Mutations in a minibinder designed against a Burkholderiales DUF3168 domain-containing protein

The starting design is a 92-residue minibinder, modelled against several strands and neighbouring loops of a DUF3168 domain-containing protein from Burkholderiales.

Target sequence: MSMESDLSTLLKTVCPRTFPDVADIGTAPPFIAWQLLGGESLRALDNTALDKRNSYVQVSVYSLTRAESLAKIRAAEEAMCASHAFTCTPMGEPLATYEPDTKLYGAIQRFSIWAAR

Starting binder sequence: GKSYMSPFILPLPDGSDATATFLIREDDDGDVVVTATVNADDDDDIDVDAAALSELSRRGRYYLSVAFGGDDDVDSASYDADNRRLTLRRRR

All structures and outcomes are computed, not measured, with each effect resting on how a structure prediction model rates the interface.

The binder's first strand runs beside a target loop, where binder Ser3 and Met5 form backbone hydrogen bonds with target Ile25 and Ala23, respectively. Between them, binder Tyr4 lies against target Val22, Ala23 and Asp24. The strand then crosses the target's sheet, bringing binder Pro7 and Ile9 against target Ile108. From the second strand, binder Thr19 meets target Leu95, Thr97 and Ile108, while binder Thr21 rests on target Glu99. The binder's helix contributes Arg59, Tyr62, Tyr63 and Val66, which together contact target Asp21, Val22 and Gln35. Both chains have a tyrosine at position 62.

Each variant is compared with the parent sequence, meaning the best design up to that point.

1. Arg59Tyr with Ala67Ile comes out behind in the prediction. Both positions lie in the binder's helix, where Arg59 hydrogen-bonds to target Gln35 and Ala67 only grazes target Val22. The variant cannot be placed reliably on the target, so its contacts are unknown. A lost hydrogen bond or crowding by the new side chains could be responsible. Neither mutation is kept.

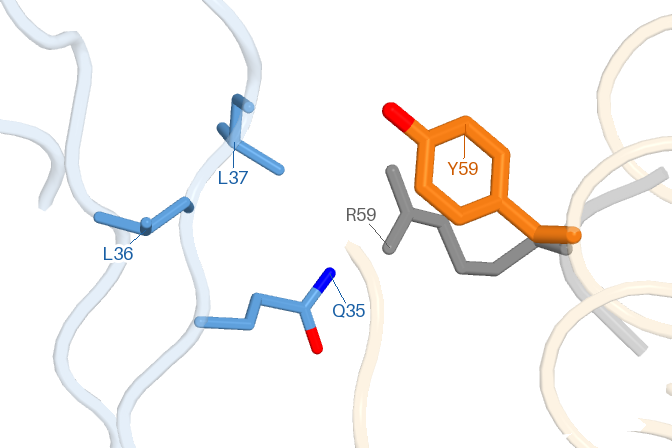
Arg59Tyr is shown with target Gln35, Leu36 and Leu37, with the old side chain in gray, the new one in orange and target residues in blue. In every panel, a dashed line is a polar contact in that particular model; a bond that most other predictions lack is treated as absent in the text.

2. Phe8Tyr with Leu23Ile is predicted to strengthen binding, and both enter the parent sequence. In the first strand, either ring at position 8 makes only marginal contact with target Leu37, Gln58 and Arg110. In the second strand, binder Leu23 lies against target Asp101, whereas Ile23 lies against target Ile25. A nonpolar neighbour plausibly suits this side chain better than a carboxylate does, although the two mutations are not tested separately.

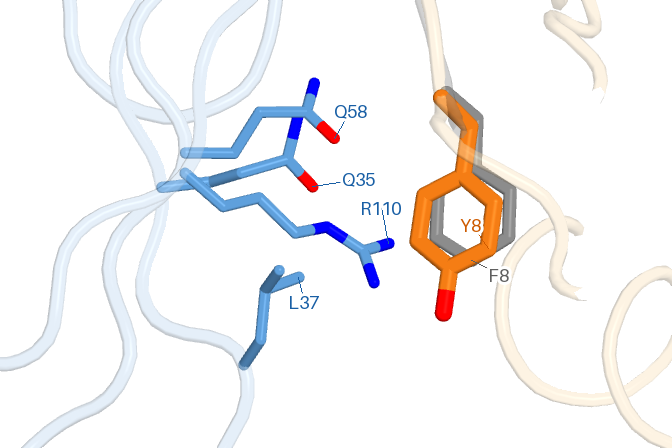
Phe8Tyr is shown with target Gln35, Leu37, Gln58 and Arg110.

3. Thr21Arg, in the second strand, falls far behind in the prediction and is discarded. Binder Thr21 just brushes target Glu99 in this parent. Arginine might seem a good match for that acidic neighbour, but the variant has no dependable modelled placement, so contacts cannot explain the loss.

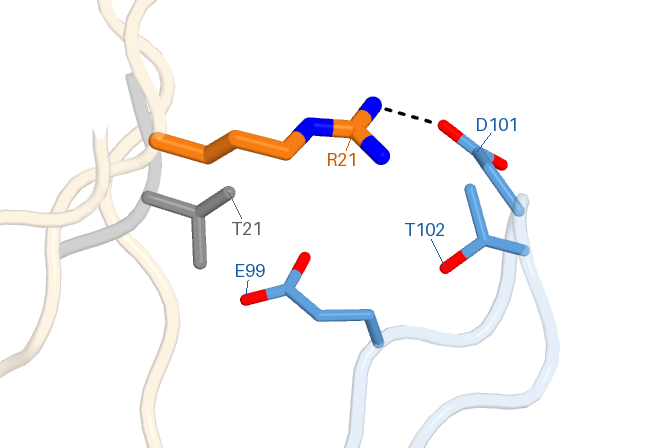
Thr21Arg appears with target Glu99, Asp101 and Thr102.

4. Pro7Ala with Val66Ala comes out far ahead in the prediction and becomes the parent sequence. Like the proline, binder Ala7 contacts target Tyr62 and Ile108 and hydrogen-bonds through its backbone to target Gln58. It gives up contact with target Ser60 and adds a backbone bond to target Gln35, while binder Ser6 loses its bond to that glutamine. In the helix, position 66 trades target Asp21 for Val22. Replacing proline frees a backbone NH and may let the strand adopt better geometry, but the gain belongs to the pair.

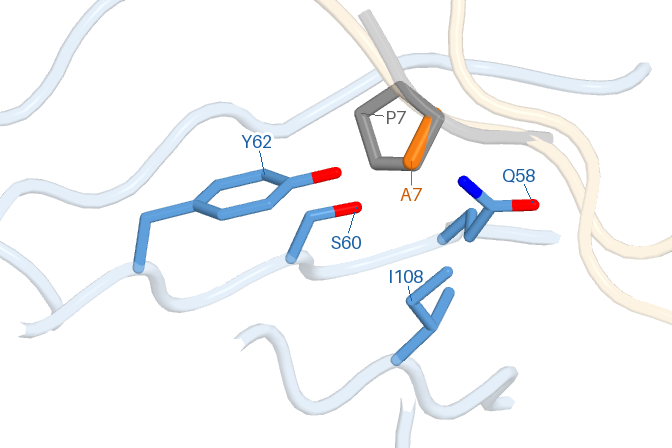
Pro7Ala is shown among target Gln58, Ser60, Tyr62 and Ile108.

5. Ser6Ala, in the first strand, is predicted to strengthen binding and is carried forward. Binder Ser6 hydrogen-bonds to the backbone of target Asp21 and rests against target Val22. Alanine makes only faint contact with these residues and target Tyr62. The contacts do not explain the gain; possibly the serine's bond does not repay the cost of removing water from its hydroxyl.

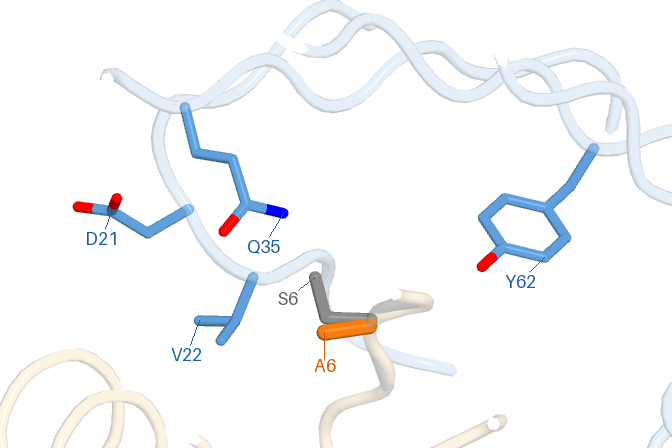
Ser6Ala is shown with target Asp21, Val22, Gln35 and Tyr62.

6. Together, Asp17Thr, Ile24Leu and Asn39Gln are predicted to weaken binding, and none is retained. Second-strand positions 17 and 24 remain at the fringe of target Leu95 and Val22, respectively. In the third strand, the longer Gln39 turns glancing contacts into hydrogen bonds with target Thr97 and the backbone of target Tyr98. The cause of the loss is unclear, but added hydrogen bonds evidently do not guarantee a better prediction.

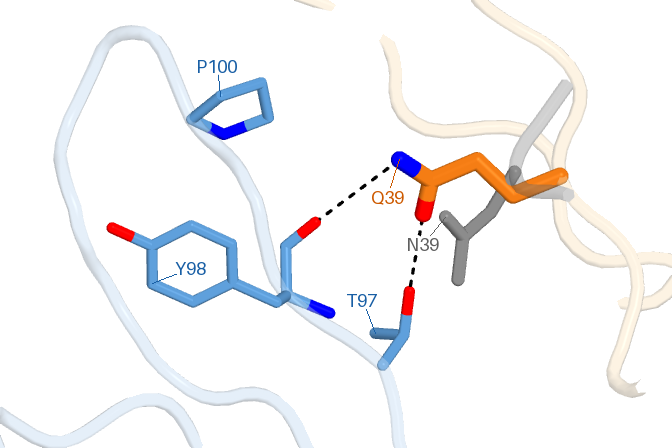
Asn39Gln appears with target Thr97, Tyr98 and Pro100.

7. Ile9Asn with Thr21Lys comes out far behind in the prediction, leaving the parent unchanged. Binder Ile9 sits against target Leu95, Ile108 and Arg110, with backbone bonds to target Gln58 and Arg110. Asparagine keeps only the Arg110 interactions. Binder Ala7 also loses target Ile108, and binder Thr19 loses its contact with target Leu95 and its bond to Thr97. Binder Lys21 stays on target Glu99 and adds a bond to the backbone of target Tyr98. A polar amide probably suits the nonpolar patch poorly, though the lysine may share the blame.

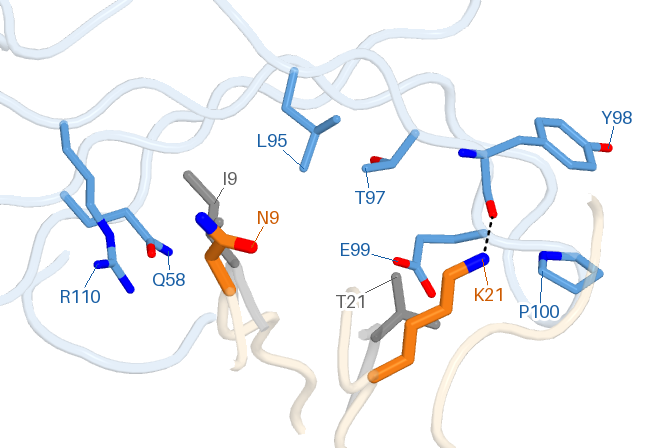
Ile9Asn and Thr21Lys are shown with target Gln58, Leu95, Thr97, Tyr98, Glu99 and Arg110.

8. Tyr4Val with Thr19Asn is predicted to weaken binding greatly and is set aside. The binder shifts, so that position 4 leaves target Val22, Ala23 and Asp24 for target Tyr62, Glu99, Thr102 and Leu104. Binder Asn19 has no stable contact to replace those of threonine with target Leu95, Thr97 and Ile108. The first strand picks up other interactions, but binder Ser3 loses its backbone pairing with target Ile25, and binder Met5 leaves target Phe31. The ring, the threonine or both appear to hold the original alignment.

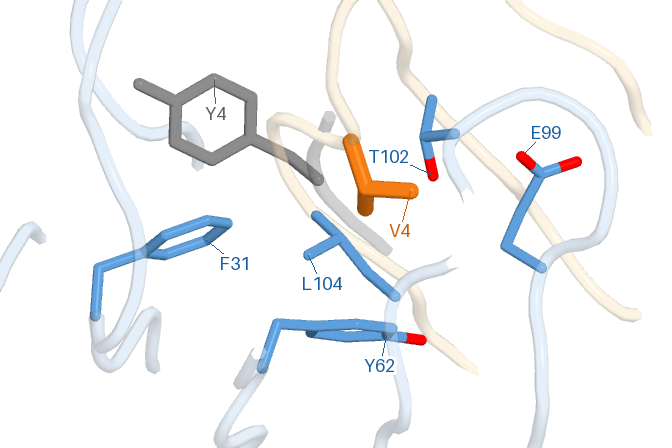
Tyr4Val is shown with target Phe31, Tyr62, Glu99, Thr102 and Leu104, with the old binder superimposed on the new pose.

9. Thr21Arg, now made in the updated parent, again lands far behind in the prediction and is dropped. Arginine keeps the threonine's contact with target Glu99 and forms a salt bridge to it, while binder Ile23 loses contact with that glutamate. Because the mutation stands alone, the loss is its own. A compact, beta-branched residue may support this strand better than a long, flexible one, even one of complementary charge.

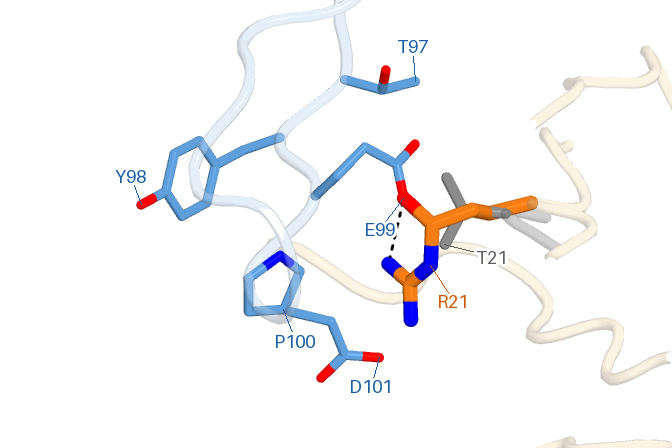
Thr21Arg is shown beside target Thr97, Tyr98, Glu99, Pro100 and Asp101.

10. For Tyr4Arg with Tyr8Gln, the prediction is much weaker binding, so the parent stands. Binder Arg4 meets the same target loop residues as the tyrosine, and Gln8 replaces light contacts with hydrogen bonds to target Gln35 and Arg110. However, binder Ala7 and Arg59 lose their bonds to Gln35, and binder Ile23 loses target Glu99. The new glutamine may compete for Gln35, or arginine may cover the loop less well than a flat ring.

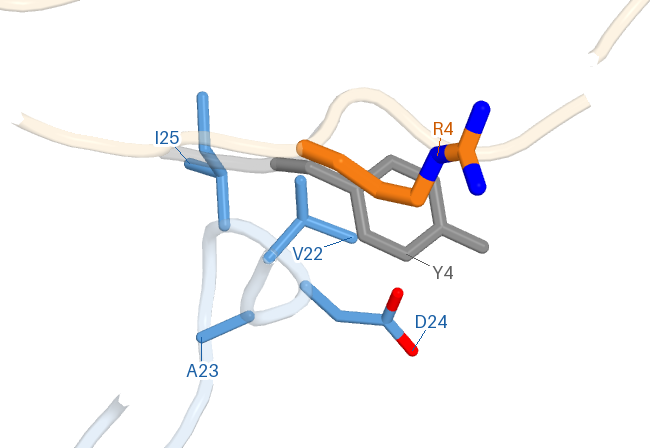
Tyr4Arg appears with target Val22, Ala23, Asp24 and Ile25.

11. Asp17Ser with Ile24Met comes out behind in the prediction and is not kept. Binder position 17 still only skims target Leu95, while Met24 makes fuller contact with target Val22 than isoleucine does. These contacts offer no clear explanation. Both replacements tried at position 24 remove beta branching, which may matter to the strand, but each accompanies a change at position 17.

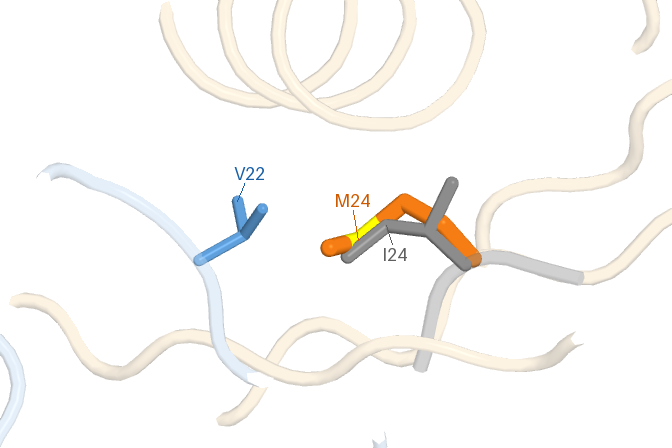
Ile24Met is shown with target Val22.

12. The combination of Ser3Asp, Tyr4Ser and Arg59Leu is predicted to weaken binding sharply and is rejected. In the parent, binder Ser3 and Tyr4 lie along the target loop from Val22 to Ile25, and binder Arg59 bonds to target Gln35. The variant's position on the target is uncertain. Serine lacks the tyrosine's broad surface and a leucine side chain cannot hydrogen-bond, so several causes are plausible.

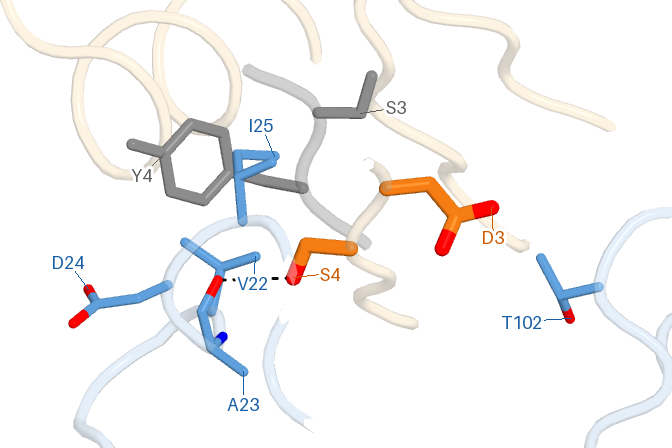
Tyr4Ser and Ser3Asp are shown with target Val22, Ala23, Asp24 and Ile25.

13. Ala7Met comes out about level in the prediction, and alanine stays. Methionine retains contact with target Tyr62 and Ile108 and extends to target Thr97, Glu99 and Gly106. Its backbone no longer bonds to target Gln35, and binder Met5 and Ile23 both lose target Glu99. The site seems to have room for a longer nonpolar residue, with the gains perhaps offset by displaced contacts.

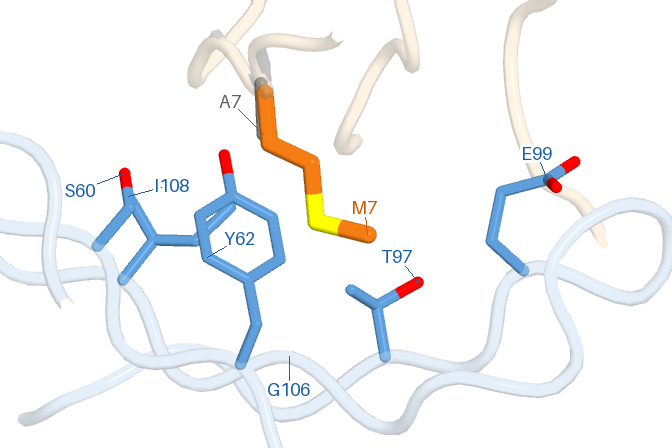
Ala7Met is shown among target Ser60, Tyr62, Thr97, Glu99, Gly106 and Ile108.

14. With Tyr4Ser, Thr21Lys and Tyr62Asn, the binder falls far behind in the prediction, and the parent is retained. The original residues contact the target's Val22 to Asp24 stretch, Glu99 and Asp21, respectively, the last through a hydrogen bond as well as packing. No trustworthy arrangement emerges for the variant. The result agrees with earlier losses involving binder positions 4 and 21, without isolating either.

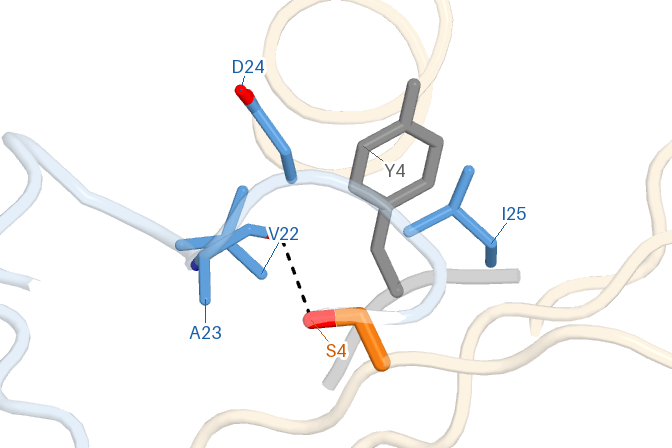
Tyr4Ser appears with target Val22, Ala23, Asp24 and Ile25.

15. Thr21Asn, Tyr62Trp and Tyr63His are jointly predicted to weaken binding by a wide margin, and none carries forward. In the helix, binder Trp62 still touches target Asp21 but loses the hydrogen bond, while binder His63 keeps target Val22 but loses Gln35. Binder Asn21 gains bonds to target Tyr62, Thr97 and the Tyr98 backbone, and binder Arg85 forms a salt bridge with target Asp101. These additions apparently cannot make up for losing the tyrosines, the threonine or both.

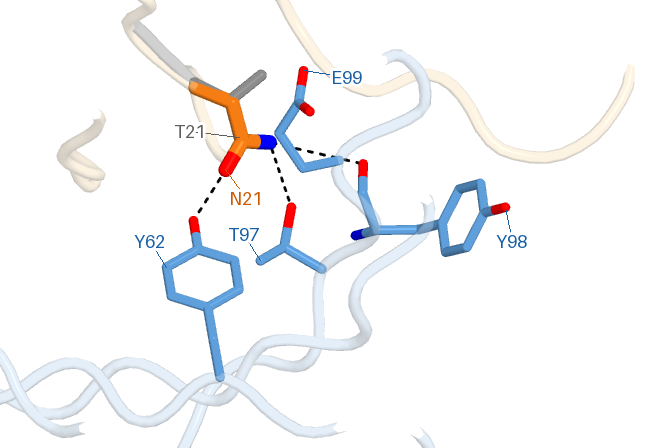
Thr21Asn is shown with target Tyr62, Thr97, Tyr98 and Glu99.

16. Ser3Gly, Arg59Gln and Ala81Pro together come out ahead in the prediction and are adopted. Binder Gly3 gives up the serine's packing against target Ile25 but preserves their backbone pairing. Binder Gln59 maintains the bond to target Gln35 with a shorter, neutral side chain, and loop position 81 has no lasting target contact before or after. Binder Ala6 gains a backbone bond to target Tyr62, and the binder's own Tyr62 now touches target Gln35, whose bond to binder Ala7 is lost. Small adjustments in fit may underlie the gain, which cannot be assigned to one mutation.

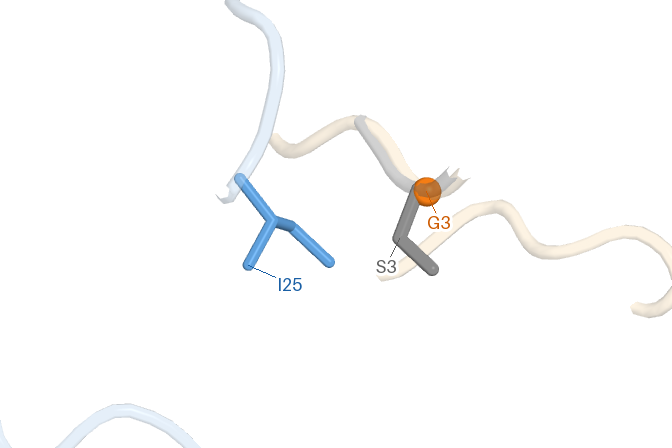
Ser3Gly is shown with target Ile25.

Variant 16 is the best design overall, with a confidently modelled interface and a prediction far ahead of the start. It carries Ser3Gly, Ser6Ala, Pro7Ala, Phe8Tyr, Leu23Ile, Arg59Gln, Val66Ala and Ala81Pro.

Final binder sequence: GKGYMAAYILPLPDGSDATATFIIREDDDGDVVVTATVNADDDDDIDVDAAALSELSRQGRYYLSAAFGGDDDVDSASYDPDNRRLTLRRRR

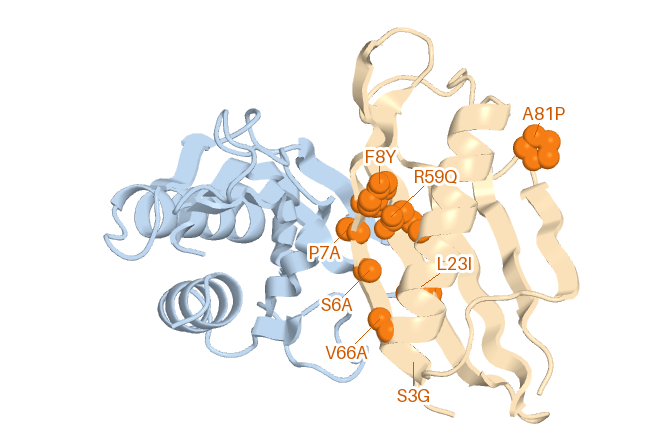
The final complex is shown with the target in pale blue, the binder in pale orange and side chains that differ from the start as orange spheres.

The predictions favor a first strand that bonds through its backbone to target Ala23, Ile25, Tyr62, Gln58 and Arg110. Along it, binder Tyr4 covers the target loop, Met5 meets target Ile25, Phe31 and Tyr62, and Ile9 joins second-strand Thr19 on target Leu95 and Ile108. Alanine is preferred to serine at binder position 6, and alanine or methionine suits position 7. The second strand does best with compact Thr21 and nonpolar Ile23. In the helix, the favored designs keep binder Tyr62 and Tyr63 bonded to target Asp21 and Gln35, a hydrogen-bonding residue at 59 and alanine at 66. Only positions 6, 7 and 21 are tested alone, so the other preferences are less certain.

The predictions argue most directly against arginine at binder position 21. They also disfavor combinations that remove the ring at 4, put asparagine at 9 or 19, or replace the helix tyrosines at 62 and 63. Extra hydrogen bonds and salt bridges bring no dependable predicted benefit, particularly when existing packing or backbone bonds are lost along the way.